The starting design is a 125-residue nanobody (VHH) paired with a rhodanese domain-containing protein from Pseudomonadota, possibly one domain of a longer chain. The model cannot place this nanobody on the target with confidence. The structures and binding effects described here are all predictions, and experiments might show something different.

Target sequence: MELSFEERVAEAKAQVSAVSPHEASQTRQSNPEVLFIDPRDAESIEKTTGIIPGALNVALSTLSSEEDNALPNELADRTRSIIAACQGGPMGALAAYALKKRGYENVRFMDGGTQAWLEAGFETVR

Starting design: EVQLVESGGGLVQPGGSLRLSCAASGFTVSTAVIAWFRQAPGKEREGVSGINLFFRFTYYADSVKGRFTISSDNAKNTVYLQMNSLRPEDTAVYYCARSRSLDSYDLDPEDFDYWGKGTLVTVSS

In silico complex, binder last:
């Protein structure tokens, strides 16, 4: 019996910290090395909210792969601060946890995702 | 060529149970996202339940949570929908479908690119 999506998200959230859109914006202002990532497929980004400017679109399947050298060069430094943001938050939590399991120690997810980001008055691009 | 064949539909009384099967060929279900949709006459197709076998999780429409269970038998390349506590509003043609993306976890029909022909479920006294 497979875990429910909600149970998988709860598992991830027990292991990784959330940030609000305002906290995420402040983090990028004070630390320009922070990397925003978006684990959605490109079609979902295009059809819905768009993507946070400067974010790296990296599929969740890539982040969860056990193959060596599967990750893009922007993720080579495992000490880098990373904030994962999907549309609503759950997929961001899964992405952050996938990276934590791969040894990334400074990963968080955006609570409320890009939808909350837009509602807070910040911009996305398409 | 990718094929999905549903079976197990039929007539059942309210409160009864049915198990639907979705037999897949042309791809391996164990690395796919498969979902069940349903369409009642004159209504839009709506999502029922999905299973992401790559990331190993399940998801359900609110209207069926606690009553329906999606599962797979990877050796048989088949996905199942166990439907319990059936209600007249569950009457519909049920379709299984494969998502175009492993990263999809919603029940939007536009995210699915291969569809079975459907199996009719009628819940009536």
């Amino acid at each position: 019996m497979e875990l429910s999506f909600e149970e998988r998200v709860a598992e991830a959230k027990a292991q990784v910290s959330a940030v609000s859109p305002h906290e995420a914006s402040q983090t990028r202002q004070s630390n320009p090395e922070v990397l925003f990532i978006d684990p959605r497929d490109a079609e979902s980004i295009e059809k819905t909210t768009g993507i946070i400017p400067g974010a790296l679109n990296v599929a969740l399947s890539t982040l969860s792969s056990e193959e060596d050298n599967a990750l893009p060069n922007e993720l080579a430094d495992r000490t880098r601060s990373i904030i994962a943001a999907c549309q609503g938050g759950p997929m961001g939590a899964l992405a952050a946890y996938a990276l934590k399991k791969r040894g990334y120690e400074n990963v968080r997810f955006m609570d409320g995702g890009t939808q909350a980001w837009l509602e807070a008055g910040f911009e996305t691009v398409r | 060529e990718v094929q999905l064949v549903e079976s197990g539909g039929g007539l059942v009384q309210p409160g009864g149970s049915l198990r639907l099967s979705c037999a897949a060929s042309g791809f391996t279900v164990s690395t796919a996202v498969i979902a069940w949709f349903r369409q009642a006459p004159g209504k839009e197709r709506e999502g029922v339940s999905g299973i992401n076998l790559f990331f190993r999780f399940t998801y359900y429409a609110d209207s069926v949570k606690g009553r329906f269970t999606i599962s797979s038998d990877n050796a048989k390349n088949t996905v199942y929908l166990q439907m319990n506590s059936l209600r007249p509003e569950d009457t519909a043609v049920y379709y299984c479908a494969r998502s175009r993306s492993l990263d999809s976890y919603d029940l939007d029909p536009e995210d699915f690119d291969y569809w079975g022909k459907g199996t009719l479920v009628t819940v009536s006294s």

Residues are numbered sequentially along each chain, without an antibody numbering scheme.

## Design 1: position 103

The first replacement is D to Q at position 103, in the binder's CDR3. Without a reliable starting pose, the aspartate has no assignable contacts. Predicted binding is improved, and this design becomes the current lead. Q103 hydrogen-bonds to the target backbone at P39 and D41 and packs against R40, D41 and M91. A longer, neutral amide may fit here because it donates hydrogen bonds without bringing negative charge toward the target's D41.

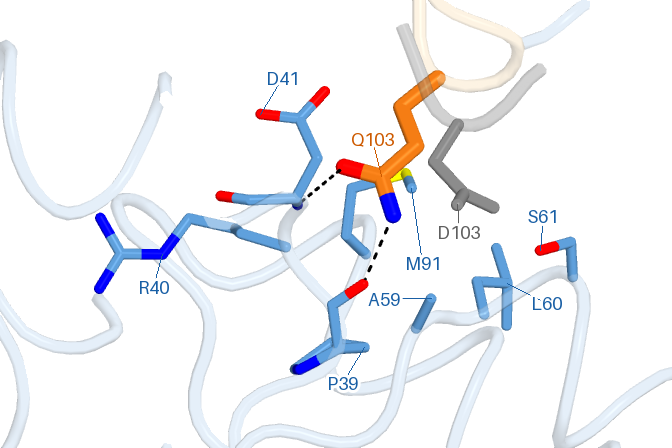
D to Q at binder position 103 near target P39, R40, D41 and M91, with the old side chain gray, the new one orange and target residues blue. Dashes in these pictures mark polar contacts in a single prediction; the discussion ignores those that don't recur across predictions.

## Design 2: position 58

In CDR2, T to M at position 58 alters a residue whose backbone hydrogen-bonds to that of the target's L3 and F5. The design ranks far worse and has no dependable pose. Methionine has the same backbone atoms, so the effect is probably indirect: threonine's β-branch may favor the extended shape this pairing needs.

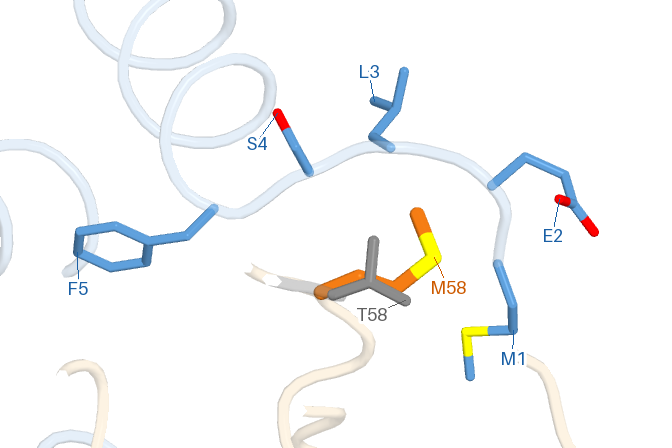
T to M at binder position 58, with target residues M1 through F5.

## Design 3: position 105

The CDR3 tyrosine changed by Y to L at position 105 packs against the target's helical residues F5 and M91. Predicted affinity falls sharply, and the pose becomes uncertain. Leucine could in principle pack against these nonpolar side chains, so hydrophobicity alone appears insufficient.

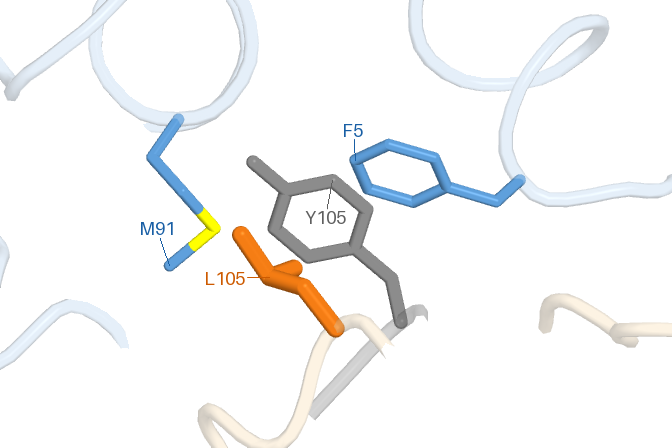
Y to L at binder position 105, beside target F5 and M91.

## Design 4: position 57

F to I at position 57 replaces a CDR2 ring that rests against the target's F5 and R8. By the model, this design is much less likely to bind, and it cannot be placed reliably. A flat aromatic face may suit the neighboring phenylalanine and arginine better than a branched aliphatic group does.

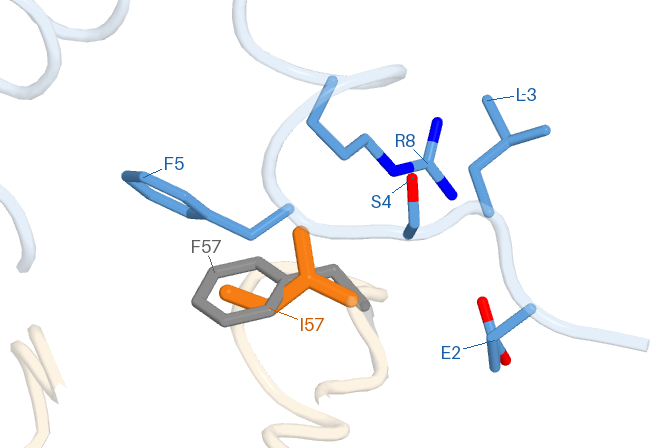
F to I at binder position 57, laid onto the earlier design's pose near target F5 and R8.

## Design 5: position 55

F to L at position 55 changes a CDR2 residue lying against the target's helical L60, S61 and S64. Predicted affinity rises substantially, making this the current lead, with Q103 and L55 both carried forward.

Of those three target residues, L55 packs only on L60. The binder's Q103 also shifts: it gains packing on the target's A59 and L60 and a hydrogen bond to the L60 backbone, while losing its R40 packing and its bond to the D41 backbone. The smaller leucine may keep the useful nonpolar contact while letting CDR3 settle more comfortably.

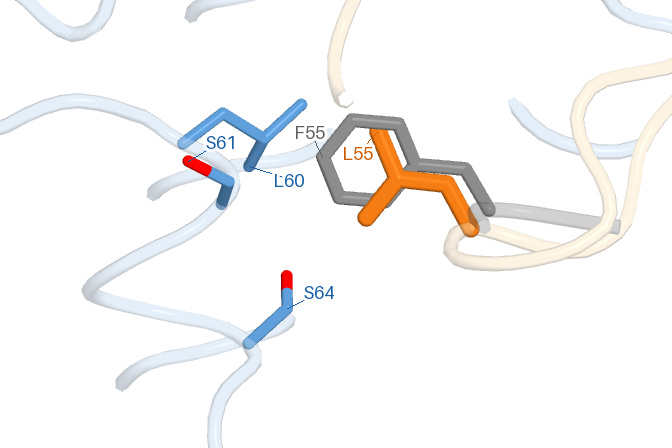
F to L at binder position 55, alongside target L60, S61 and S64.

## Design 6: position 105

With Y to N at position 105, the tyrosine contacting the target's F5 and M91 becomes a small amide. Predicted binding is essentially unchanged, and the current lead keeps its tyrosine. N105 still packs on F5 but no longer on M91, suggesting that neither the ring nor its M91 contact is indispensable.

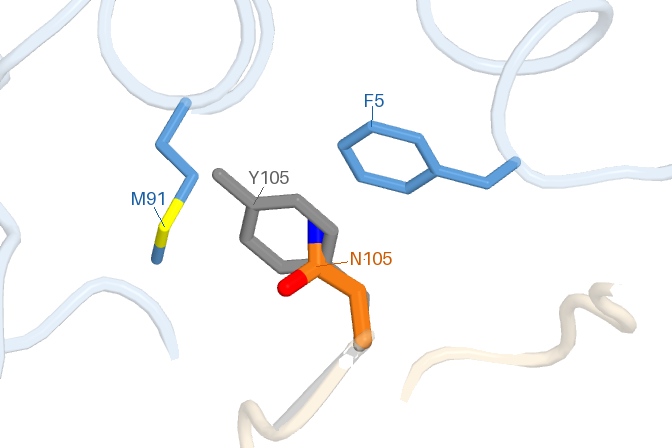
Y to N at binder position 105, near target F5 and M91.

## Design 7: position 105

Y to W at position 105 puts a larger ring system in place of the tyrosine against the target's F5 and M91. The replacement is computed to be strongly unfavorable, leaving no trustworthy pose. The indole may be too bulky, although size cannot also account for the leucine result.

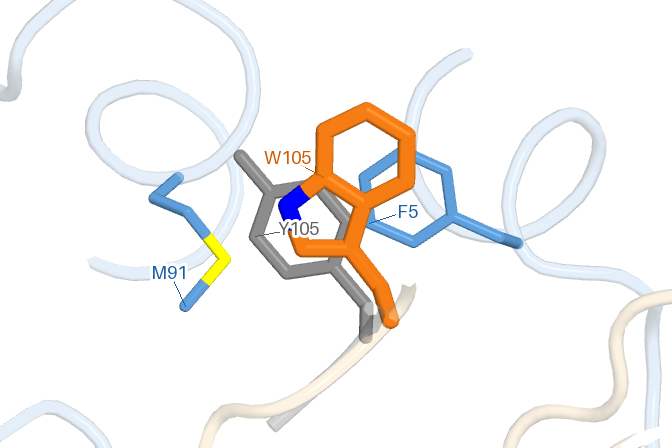
Y to W at binder position 105, with target F5 and M91.

## Design 8: position 101

S to N at position 101 affects a CDR3 serine that hydrogen-bonds to D41 in a target loop. Predicted binding is greatly reduced, and the nanobody's placement is no longer clear. Asparagine can also donate a hydrogen bond, but its longer side chain may put the donor in the wrong place.

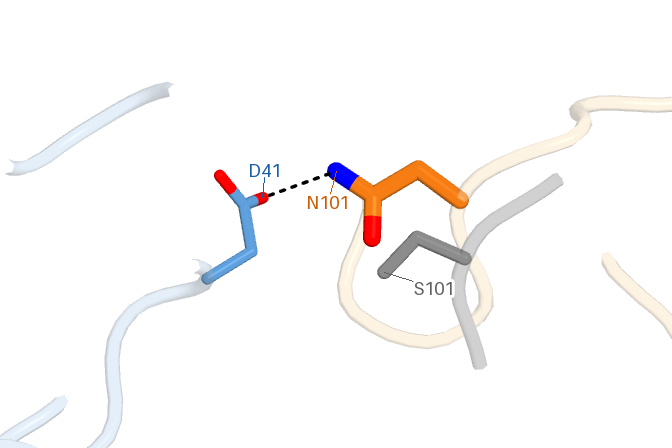
S to N at binder position 101, next to target D41.

## Design 9: position 56

R to L at position 56 replaces a CDR2 arginine that packs on the target's E2 and forms a salt bridge with it. Its backbone also hydrogen-bonds to the target's R8, whose positive charge lies close to its own. The design ranks far worse, with no settled pose. Losing the salt bridge probably costs more than is gained by relieving the repulsion.

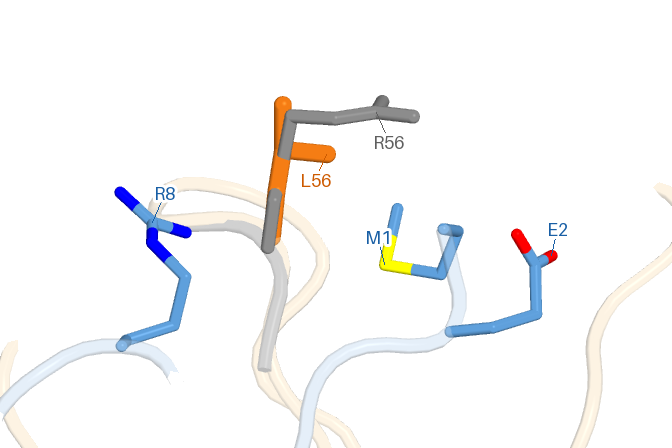
R to L at binder position 56, among target M1, E2 and R8.

## Design 10: position 53

The CDR2 leucine exchanged in L to F at position 53 only grazes the target's E2. Predicted affinity falls steeply, and the model finds no convincing pose. So faint a contact does not explain the loss, though the ring might disturb the binder's own loop.

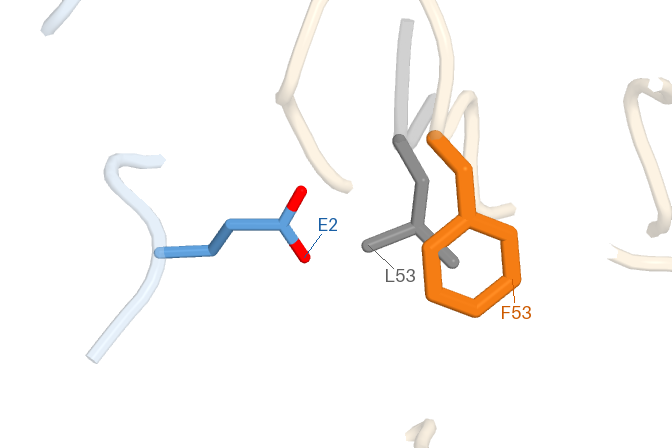
L to F at binder position 53, near target E2.

## Design 11: position 105

Y to F at position 105 removes only the hydroxyl from the side chain that packs on the target's F5 and M91. The model rates this design far less likely to bind and cannot position it confidently. Tyrosine and asparagine both carry a polar group able to donate and accept hydrogen bonds, which leucine, tryptophan and phenylalanine lack. That may matter, but no such bond to the target is seen, so the contacts leave the pattern unexplained.

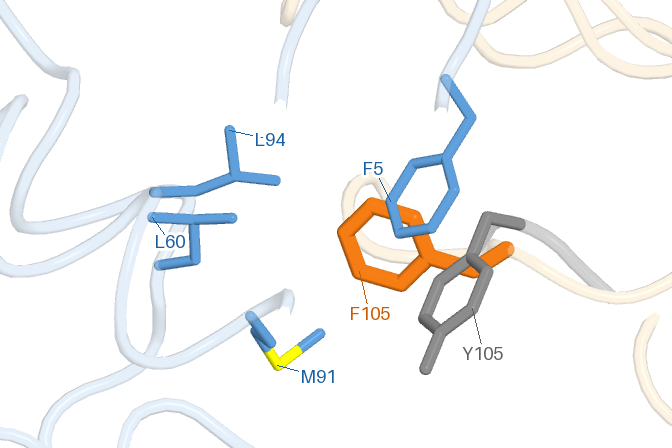
Y to F at binder position 105, with target F5, L60, M91 and L94.

## Design 12: position 56

R to N at position 56 substitutes a short, neutral amide for the arginine that pairs with the target's E2 and sits near R8. Predicted binding is sharply reduced, and the pose is unresolved. Together with the leucine result, this suggests that the site needs arginine's charge or reach, and that polarity alone is not enough.

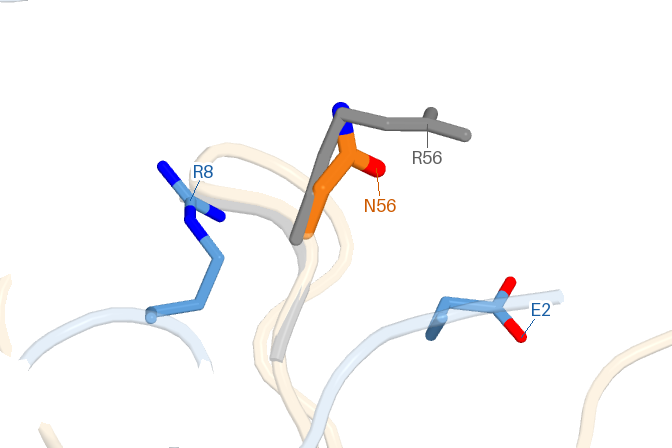
R to N at binder position 56, beside target E2 and R8.

## Design 13: position 54

In F to R at position 54, the outgoing CDR2 phenylalanine packs against the target's S61. This replacement is computed to be highly unfavorable and yields no reliable complex. A flexible, charged side chain may cover this uncharged part of the helix less well than a rigid ring.

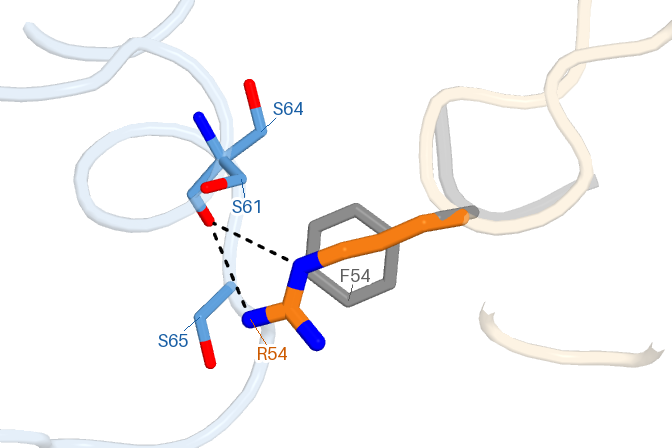
F to R at binder position 54, near target S61, S64 and S65.

## Design 14: position 102

L to Y at position 102 enlarges a CDR3 residue in light contact with the target's S61. The design ranks much worse and lacks a well-defined pose. The light contact says little about why, but tyrosine could crowd the target or the binder's adjacent interface residues, S101 and Q103.

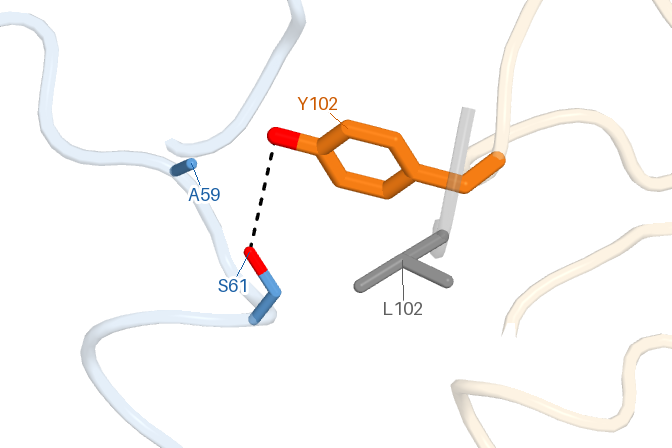
L to Y at binder position 102, with target A59 and S61.

## Design 15: position 53

L to A at position 53 shortens the leucine that brushes the target's E2. Predicted affinity drops markedly, and the placement becomes doubtful. Since both a larger and a smaller residue fare poorly, leucine may help shape CDR2, a role its target contacts would not reveal.

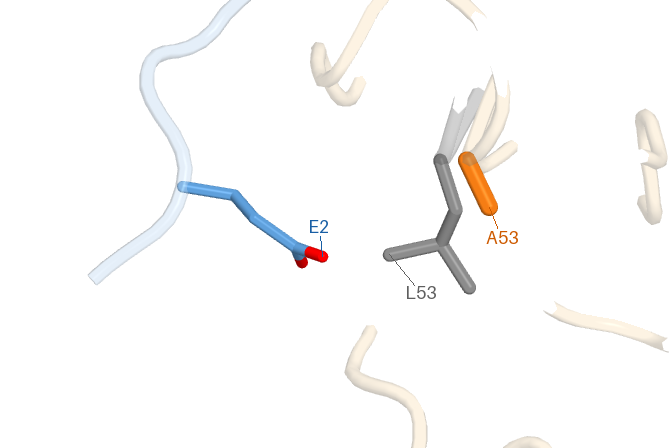
L to A at binder position 53, next to target E2.

## Design 16: position 101

S to G at position 101 deletes the serine side chain that hydrogen-bonds to the target's D41. Binding is much less likely by the model, which offers no firm pose. Glycine has no side-chain donor and may loosen the loop. Taken with the asparagine result, this points to a need for a short, precisely placed donor.

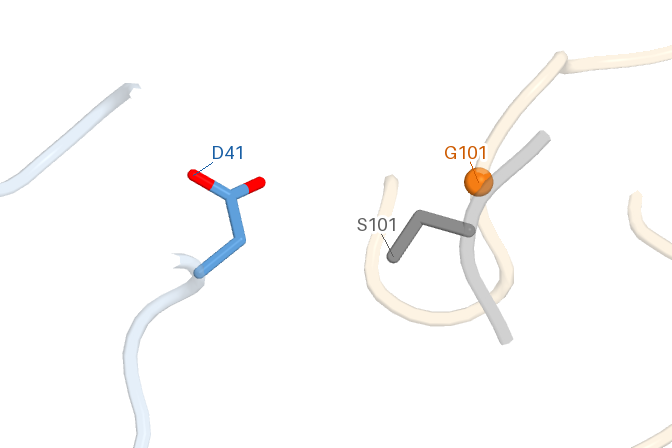
S to G at binder position 101, beside target D41.

## Design 17: position 111

D to M at position 111 changes a CDR3 aspartate that has no persistent contact with the target. Predicted binding is improved, and this design becomes the current lead.

M111 makes only glancing contact with the target's D41 and E43, so the benefit may come from removing a negative charge near these two acids. The binder's L102 now packs on the target's S61, while Q103 gives up its A59 packing and its hydrogen bonds to the P39 and L60 backbone.

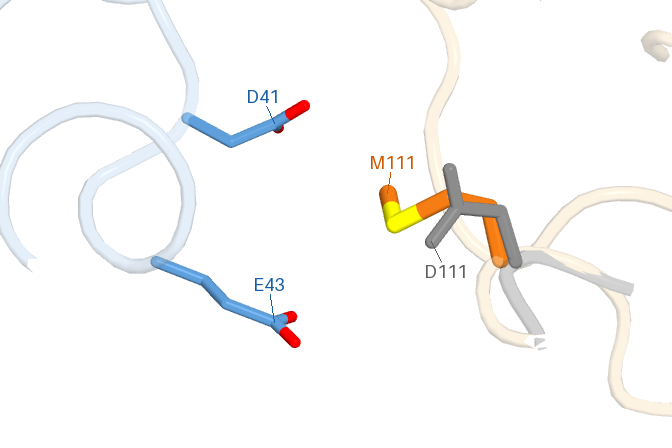
D to M at binder position 111, near target D41 and E43.

## The resulting design

The best design overall carries D to Q at position 103, F to L at position 55 and D to M at position 111. It ranks far better than the start, and its predicted interface is confident.

Final sequence: EVQLVESGGGLVQPGGSLRLSCAASGFTVSTAVIAWFRQAPGKEREGVSGINLFLRFTYYADSVKGRFTISSDNAKNTVYLQMNSLRPEDTAVYYCARSRSLQSYDLDPEMFDYWGKGTLVTVSS

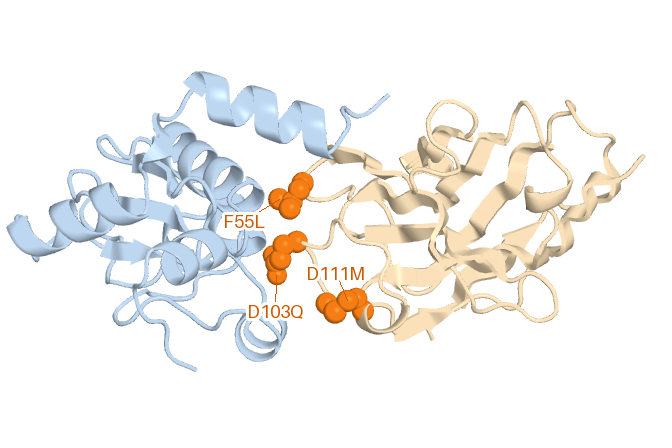
The whole final complex, with the target pale blue, the binder pale orange and side chains that differ from the start shown as orange spheres.

## What the predictions favor

At the target's N-terminal segment, the predictions favor a CDR2 with arginine at 56 to pair with E2, an aromatic ring at 57 against F5 and R8, and threonine at 58 for backbone pairing with L3 and F5. On the helix bearing the target's L60 and S61, they favor the binder's L55 against the former and its F54 and L102 against the latter. Leucine is also preferred at binder position 53, despite making little contact.

Around the target's D41, the predictions favor neutral hydrogen-bond donors in CDR3: a short serine at 101 and a glutamine at 103. In the final design, Q103 hydrogen-bonds to the target's D41 and S61, including the S61 backbone, and packs on D41 and M91. Binder position 105 accepts tyrosine or asparagine against the target's F5. Two further salt bridges join binder R100 to target E43 and binder E110 to target K47, though neither is tested by replacement.

The predictions argue against aspartate at binder positions 103 and 111, near the target's acidic residues, and against phenylalanine at 55, arginine at 54 or tyrosine at 102. They also disfavor giving up the arginine at 56, resizing the side chains at 53 or 101, and placing leucine, phenylalanine or tryptophan at 105.